The binder covers a largely hydrophobic, helical surface of an HPt domain-containing protein from Edaphobacter, with charged and polar residues around its edges.

Target sequence: MERGHVRPSAGDSLHLSALELILELIMDQKTEAKVDHLIAELWRKNLPSLRDRLDMLDRAAAEAASGKLTEATRAEAQSIAHKLAGNLGMFGYPKGSEVASKMEHALKTPTSETLLTLTELAKQLRQTLPGL

Starting minibinder: SIIEEFEEYEDLFGEGFDEKSIEKLIKFLKRLEGELPPEEFEKPVKMRKDFLEGLEQVKKRWKKMSKKKRELLKRAIFAHFQLLKQEVEEALQ

The predicted pose of the binder on its target:
Amino acid sequence: MERGHVRPSAGDSLHLSALELILELIMDQKTEAKVDHLIAELWRKNLPSLRDRLDMLDRAAAEAASGKLTEATRAEAQSIAHKLAGNLGMFGYPKGSEVASKMEHALKTPTSETLLTLTELAKQLRQTLPGL
Amino acid sequence: SIIEEFEEYEDLFGEGFDEKSIEKLIKFLKRLEGELPPEEFEKPVKMRKDFLEGLEQVKKRWKKMSKKKRELLKRAIFAHFQLLKQEVEEALQ
Repeated sequence: MERGHVRPSAGDSLHLSALELILELIMDQKTEAKVDHLIAELWRKNLPSLRDRLDMLDRAAAEAASGKLTEATRAEAQSIAHKLAGNLGMFGYPKGSEVASKMEHALKTPTSETLLTLTELAKQLRQTLPGL
Repeated sequence: SIIEEFEEYEDLFGEGFDEKSIEKLIKFLKRLEGELPPEEFEKPVKMRKDFLEGLEQVKKRWKKMSKKKRELLKRAIFAHFQLLKQEVEEALQ
């Protein structure tokens, strides 16, 4: 019986199917490096979107510092901070996840005092993330 | 939107990822079938089916796995969740 003719393209490191990778892991094959590589590739592919999200957080921080933060901008920034807090740990940046969580809390229940912390938190967040 | 649904399910990858988290992902992937017409989403439909098969294998074996293997599978599942999301996002453009 011939195996199918579907093969990963040369240079396409992301084409191992979910079932194939999962079965390799179940069978105790040494695949930790394959998982590490896949997550690193996803990180690199997400960099343009991540830059946009960080720019939005910087804008929200600047608006908060000048007393011009609208509810629309606050809600959008809160959503971005929540998503980053949830994802950055899985990409290997737990410090970034922690900073994003602090930003989320400041945006979720804003006070004059907590909103003024956003500029420094946004700076700290960028410092935790390589390639930015 | 479909992408917002993916993003809501990303919370499952936090601390406490367990067999119930896997069950929720299976349920989500099954529901997603109705949101991905094959004519417009050929690659995501194939990836969804493949991923669902993988998750069923993980669910079946989860309780007997070591902590290290569970962590590795969690990371692999996260990666493929993100890949499927990206393919759906690309197909919507």

All structures and effects on binding were computed, not measured. Each design was made from the parent, the best design up to that point, and mutations always refer to the binder.

## Design 1

Gln57Glu altered a residue that grazed target Leu19, Leu23 and Ile26, and Lys64Ser one without lasting contact. Predicted binding was essentially unchanged, and the parent stayed. Glu57 settled against target Leu23, Ser64 remained free, and binder His80 lost a hydrogen bond.

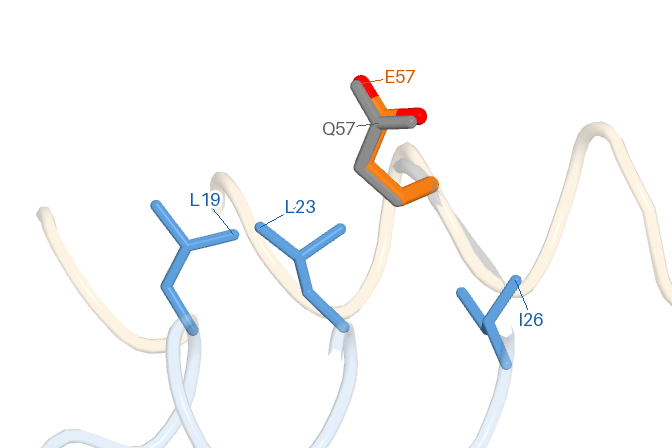
Gln57Glu, with the old side chain in gray, the new one in orange, and target Leu19, Leu23 and Ile26 in blue. Only one of the repeated predictions is pictured each time, with dashes for its possible hydrogen bonds; the text counts only contacts that most of the models share.

## Design 2

Leu83Ile reshaped a contact with target Leu38 and Leu42, alongside Met65Leu, which had brushed target Ile26, and Ser21Asp, off the interface. Predicted binding held level, so none was kept. Ile83 retained both partners and reached target Leu14, suggesting that either aliphatic shape fitted.

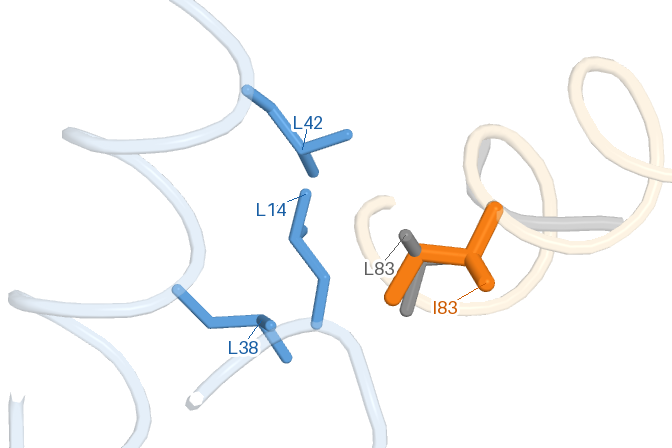
Leu83Ile beside target Leu14, Leu38 and Leu42.

## Design 3

Val58Leu enlarged a residue resting on target Ile22, while Phe78Leu removed a ring from target Met90 and Phe91. Predicted binding was far weaker, and both were dropped. No reliable complex emerged, so the lost aromatic surface was only a possible cause.

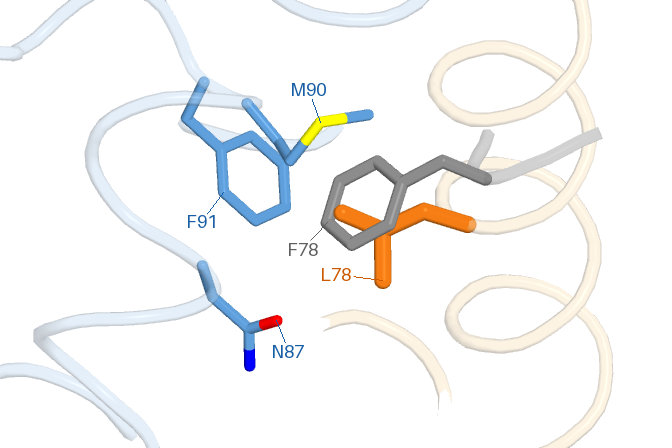
Phe78Leu with target Asn87, Met90 and Phe91.

## Design 4

Gly54Phe, Lys69Ala and Arg75Phe came together. Gly54 had skimmed target Leu19 and Ile22. Lys69 had engaged target Ile26 and Asp28, and Arg75 had lain across target Val35, Ile39 and Met90 while pairing with Asp36.

The design was rejected for much weaker predicted binding. The binder shifted, both salt bridges vanished, and of the new residues only Phe75 made steady contact. Lost charge pairing probably contributed.

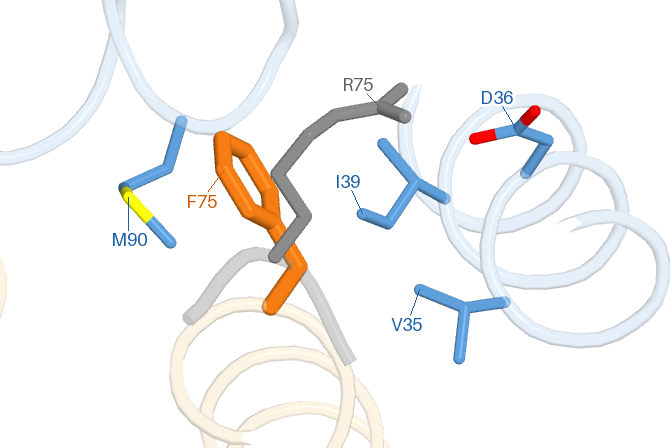
Arg75Phe near target Val35, Asp36, Ile39 and Met90.

## Design 5

Glu7Trp replaced the salt-bridge partner of target Arg53 and Lys83, Arg75Gln that of target Asp36, and Phe78Thr the ring on target Met90 and Phe91. Binding was predicted to be far weaker, leaving the parent in place. The modelled complex was too uncertain to read, though removing charge pairs and aromatic packing together was plausibly costly.

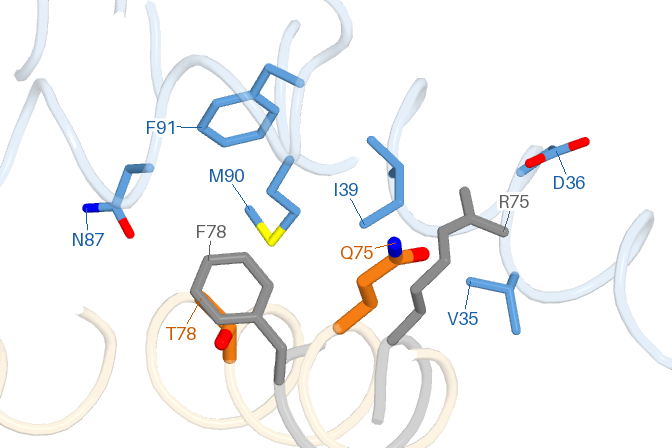
Arg75Gln and Phe78Thr with target Asp36, Ile39, Met90 and Phe91.

## Design 6

Glu53Ile changed a neighbor of target Leu19, and Arg75Asn shortened the side chain reaching target Asp36. Weaker predicted binding ruled the pair out. Ile53 still met Leu19, but Asn75 touched only target Ile39, and binder Asp50 lost its hydrogen bonds. Asparagine likely lacked both the reach and the charge of arginine.

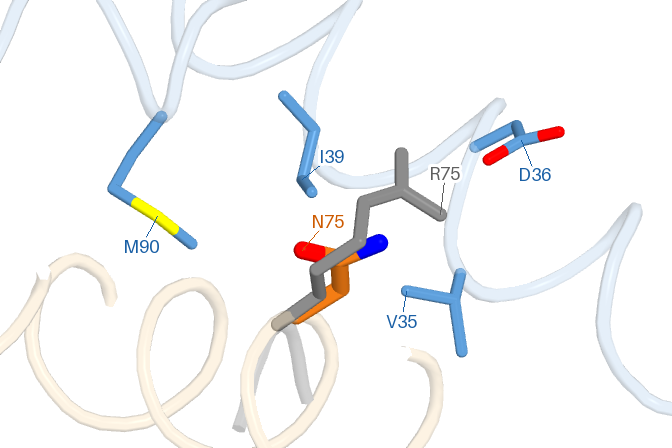
Arg75Asn facing target Val35, Asp36, Ile39 and Met90.

## Design 7

Phe78Trp, His80Phe and Leu83Ile all lay in the binder's fourth helix. Phe78 had covered target Met90 and Phe91, and Leu83 target Leu38 and Leu42. His80 had touched target Ser17 and Ala18 and hydrogen-bonded to the Leu16 backbone.

Predicted binding was stronger, and this became the parent. Trp78 extended to target Asn87, Phe80 traded the hydrogen bond for packing against target Leu21 and Leu38, and Ile83 kept the same partners. Broader nonpolar coverage by the rings was the likely benefit, although no mutation was tested alone.

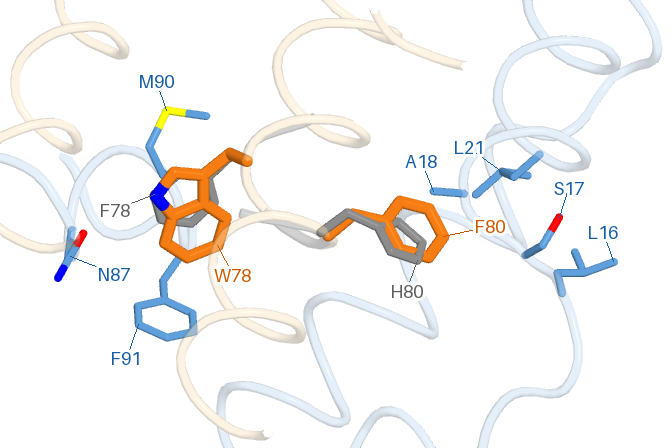
His80Phe and Phe78Trp among target Leu16, Ala18, Leu21, Asn87, Met90 and Phe91.

## Design 8

Glu10Lys reversed the charge of a residue hydrogen-bonded to target Asn87. It came with Glu53Asp, beside target Leu19, and Gln93Tyr, at the free terminus. The result was much weaker predicted binding, and all were discarded. Lys10 lay against target His82 instead, Asp53 kept Leu19, and binder Glu7 lost its salt bridges. A positive charge may have suited this basic region poorly.

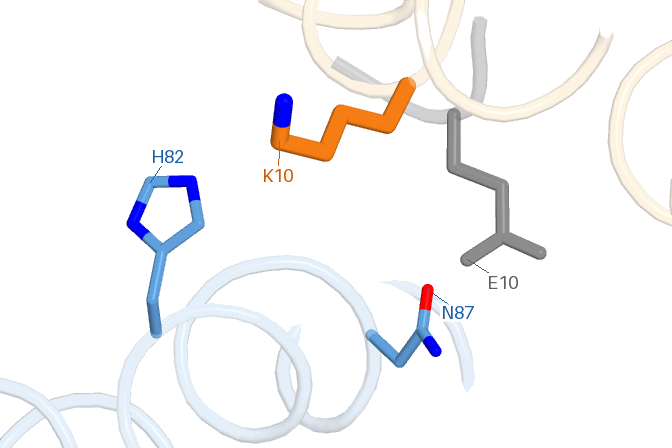
Glu10Lys with target His82 and Asn87.

## Design 9

Leu73Asn put a polar group where leucine had met target Ile22 and Leu25. Trp78His shrank the ring over target Met90 and Phe91, and Ile83Leu restored leucine against target Leu38 and Leu42. Predicted binding weakened sharply, so the parent stood. Asn73 lost Ile22 and His78 lost Phe91, which apparently outweighed a new hydrogen bond from His78 to target Asn87.

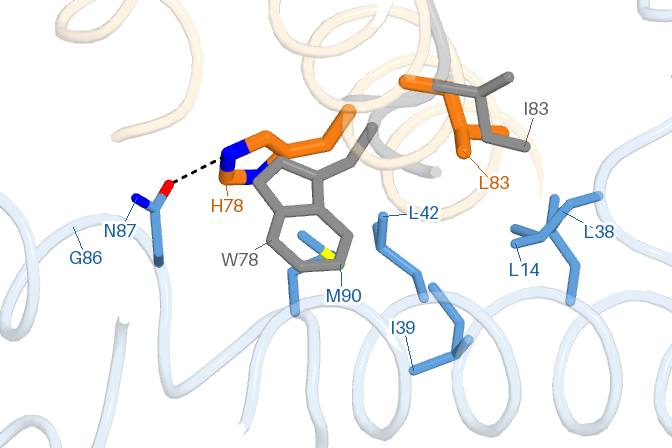
Trp78His and Ile83Leu near target Leu38, Leu42, Asn87 and Met90.

## Design 10

Asp50Asn neutralized a residue hydrogen-bonded to target Ser17 and the Ala18 and Leu19 backbone. Leu72Ala trimmed one touching target Leu25, Glu32 and Val35. With little change in predicted binding, neither was retained. Asn50 preserved the backbone bonds, while Ala72 only grazed Leu25, suggesting that this packing was dispensable.

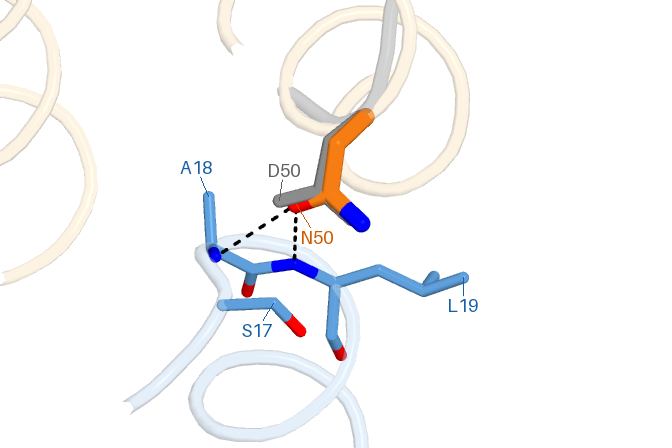
Asp50Asn beside target Ser17, Ala18 and Leu19.

## Design 11

Val58Leu, at target Ile22, was paired with Lys69Ile, which replaced the lysine bonded to target Ile26 and Asp28. Predicted binding was comparable, and the parent remained. Leu58 moved to Ile26, and Ile69 merely rested against Asp28. That salt bridge therefore seemed optional, and tolerance of Leu58 pointed toward Phe78Leu as the problem in design 3.

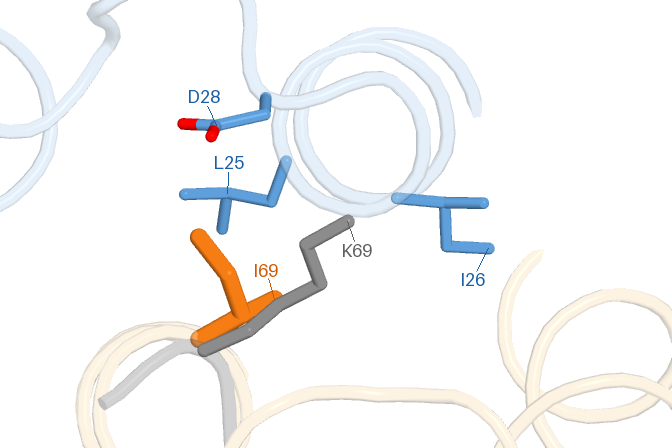
Lys69Ile with target Leu25, Ile26 and Asp28.

## Design 12

Val58Asn made the contact with target Ile22 polar, and Glu90Met removed a salt bridge to target Lys45. Predicted binding hardly moved, and neither was adopted. Asn58 hydrogen-bonded to the Ile22 backbone, the new methionine found no partner, and the binder shifted. Fresh packing elsewhere may have offset the losses.

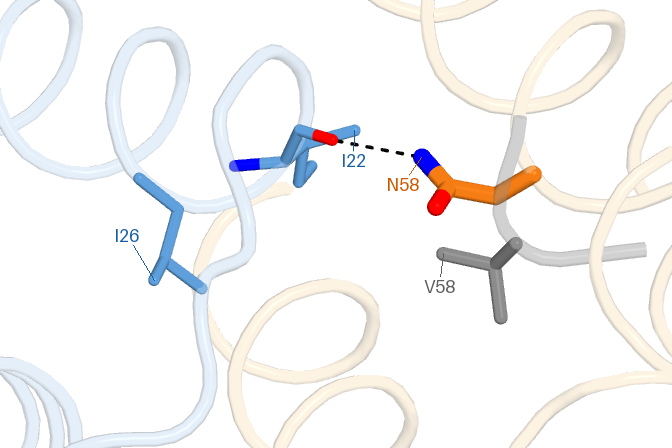
Val58Asn near target Ile22 and Ile26.

## Design 13

Gln86Tyr enlarged a residue in fleeting contact with target Leu42, Lys45 and Asn46, while Glu87Ala changed one without a partner. The design roughly matched the parent in predicted binding and was set aside. Tyr86 lay against those same residues and hydrogen-bonded to Asn46, so the contacts did not explain the lack of gain.

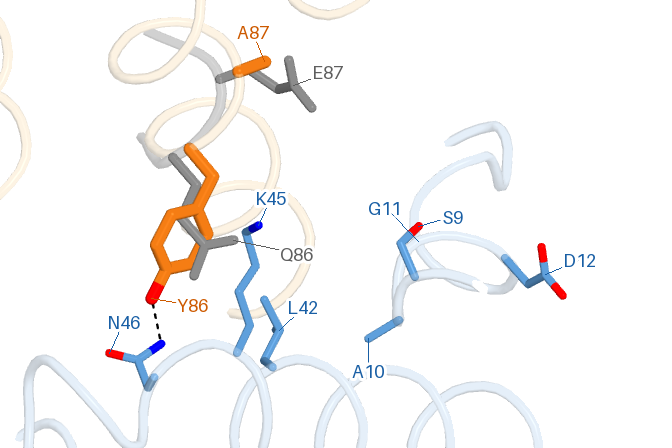
Gln86Tyr and Glu87Ala with target residues including Leu42, Lys45 and Asn46.

## Design 14

Glu10Gln neutralized the partner of target Asn87. Ala76Gly removed a methyl group near target Leu25 and Val35, and Ala79Gly one seated on target Leu38. Predicted binding came out weaker, and the mutations were dropped. Gln10 kept its hydrogen bond, but the glycines made only faint contact. Poorer packing, a less stable helix or the lost charge could each have contributed.

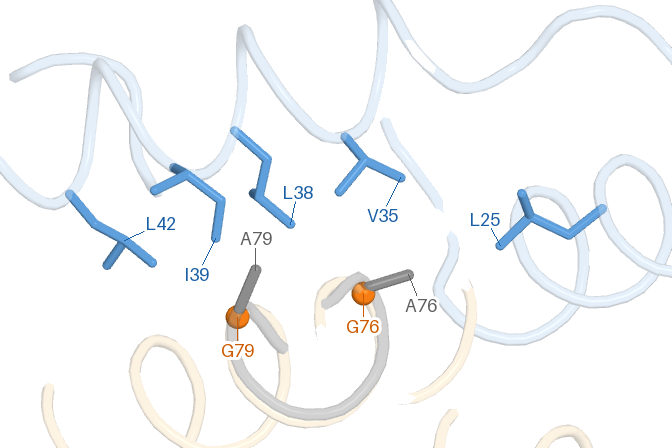
Ala79Gly and Ala76Gly opposite target Leu25, Val35, Leu38, Ile39 and Leu42.

## Design 15

Glu7Asp shortened the acid bridging target Arg53 and Lys83, and Lys43Leu replaced a residue that brushed target Asp12. No clear change in binding was predicted, and the parent was kept. Leu43 grazed target Val6, while Asp7 paired with Lys83 alone, which appeared sufficient.

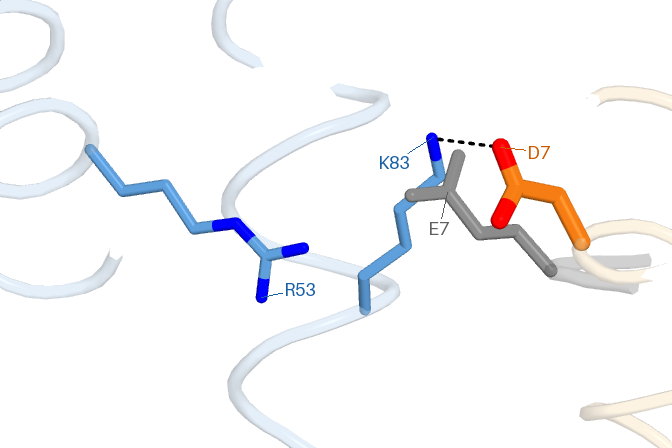
Glu7Asp with target Arg53 and Lys83.

## Design 16

Val58Ala reduced the side chain on target Ile22, and Ala76Ile enlarged one that scarcely reached target Leu25 and Val35. Stronger predicted binding made this the new parent. Ala58 nearly withdrew from Ile22, whereas Ile76 nestled among target Leu21, Ile22, Leu25 and Val35. Isoleucine probably filled spare hydrophobic space, though the two mutations were not separated.

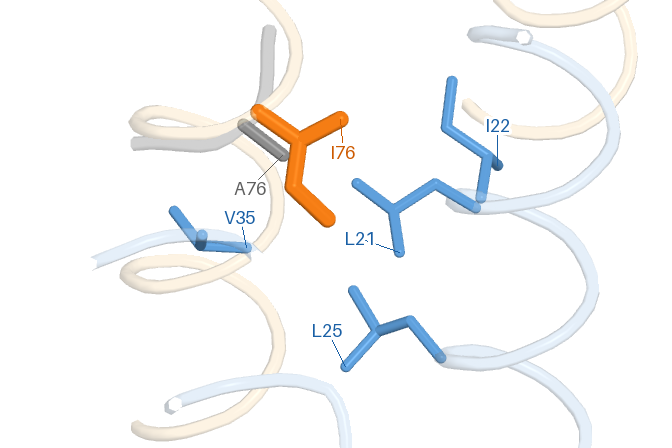
Ala76Ile among target Leu21, Ile22, Leu25 and Val35.

## Design 17

Gly14Arg added a side chain to a loop position without steady contact, and Gln57Glu charged the residue on target Leu23. Predicted binding stayed about the same, so neither was carried forward. Glu57 kept Leu23, and Arg14 hydrogen-bonded to target His82 and paired with target Glu104. The cost of ordering and desolvating arginine may have cancelled those gains.

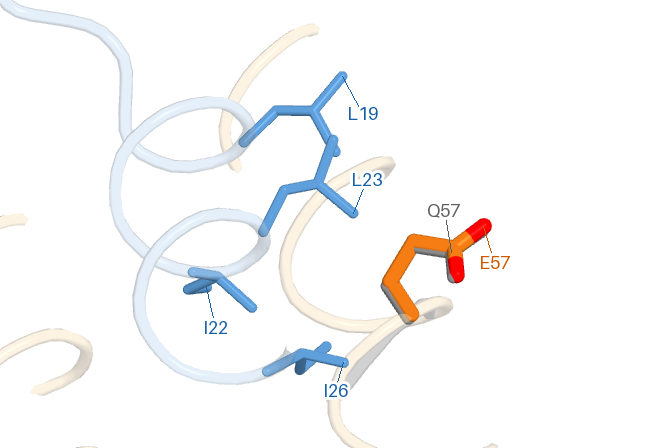
Gln57Glu near target Leu19, Ile22, Leu23 and Ile26.

## Design 18

Phe51Leu changed a contact with target Ala18, Arg61Tyr one with target Ile26, and Trp62Phe a residue outside the interface. Binding was predicted to be similar, and the parent held. Leu51 and Tyr61 kept the same partners, suggesting loose requirements at both sites.

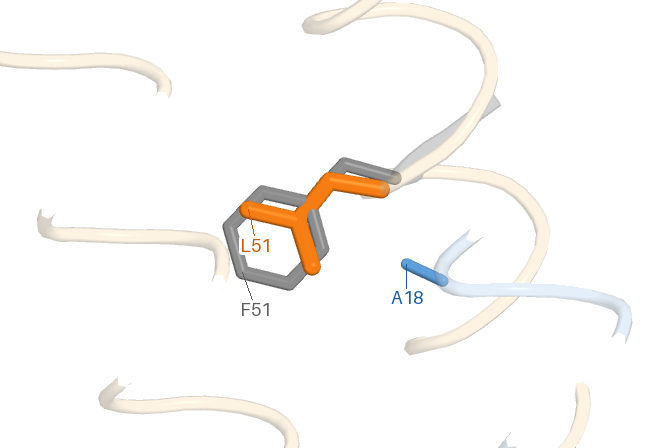
Phe51Leu beside target Ala18.

## Design 19

Arg61His altered the residue on target Ile26, and Leu72Ile one spanning target Leu25, Thr31, Glu32 and Val35. The pair was about neutral for predicted binding and was not kept. His61 stayed on Ile26, while Ile72 retained only Leu25 and Glu32, again implying that position 72 contributed little.

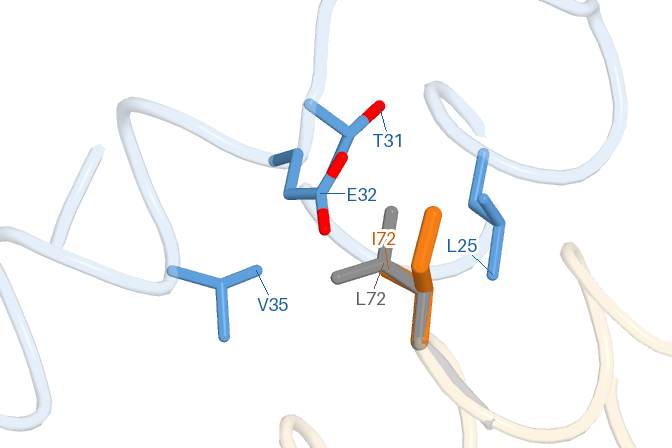
Leu72Ile with target Leu25, Thr31, Glu32 and Val35.

## What the predictions favored

Design 16 was the best overall, with far stronger predicted binding than the start and a confidently modelled interface. It carried Val58Ala, Ala76Ile, Phe78Trp, His80Phe and Leu83Ile.

Its sequence: SIIEEFEEYEDLFGEGFDEKSIEKLIKFLKRLEGELPPEEFEKPVKMRKDFLEGLEQAKKRWKKMSKKKRELLKRIIWAFFQILKQEVEEALQ

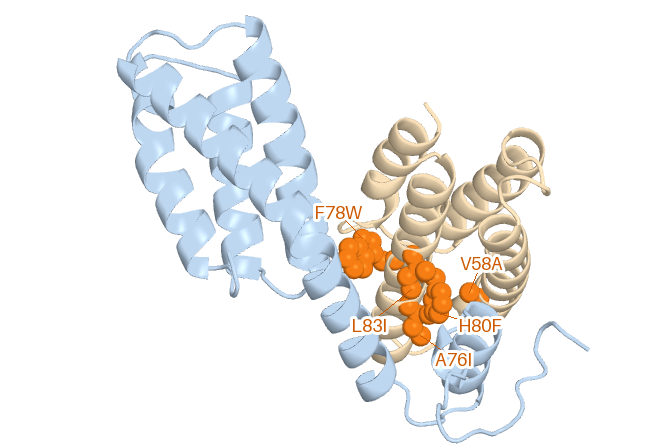
The final complex, with the target in pale blue, the binder in pale orange, and side chains that differ from the start as orange spheres.

The predictions favored substantial hydrophobic side chains along the binder's fourth helix. These included isoleucine at 76 among target Leu21, Ile22, Leu25 and Val35, a large aromatic at 78 over target Met90 and Phe91, and phenylalanine at 80 reaching target Leu38. Binder Leu73, Ala79 and either leucine or isoleucine at 83 completed that face.

Around it, they favored binder Arg75 opposite target Asp36, an acid at 7 near target Lys83, Glu10 at target Asn87, and a hydrogen-bond acceptor at 50 by the target Ala18 backbone. Binder positions 51, 57, 58, 61 and 72 tolerated substitution, and extra contacts from 14 or 86 brought no clear gain.

The changes to avoid, each seen only in combination with others, were replacing Arg75, putting a smaller residue than phenylalanine at 78, making 73 polar, placing lysine at 10, and introducing glycine at 76 and 79.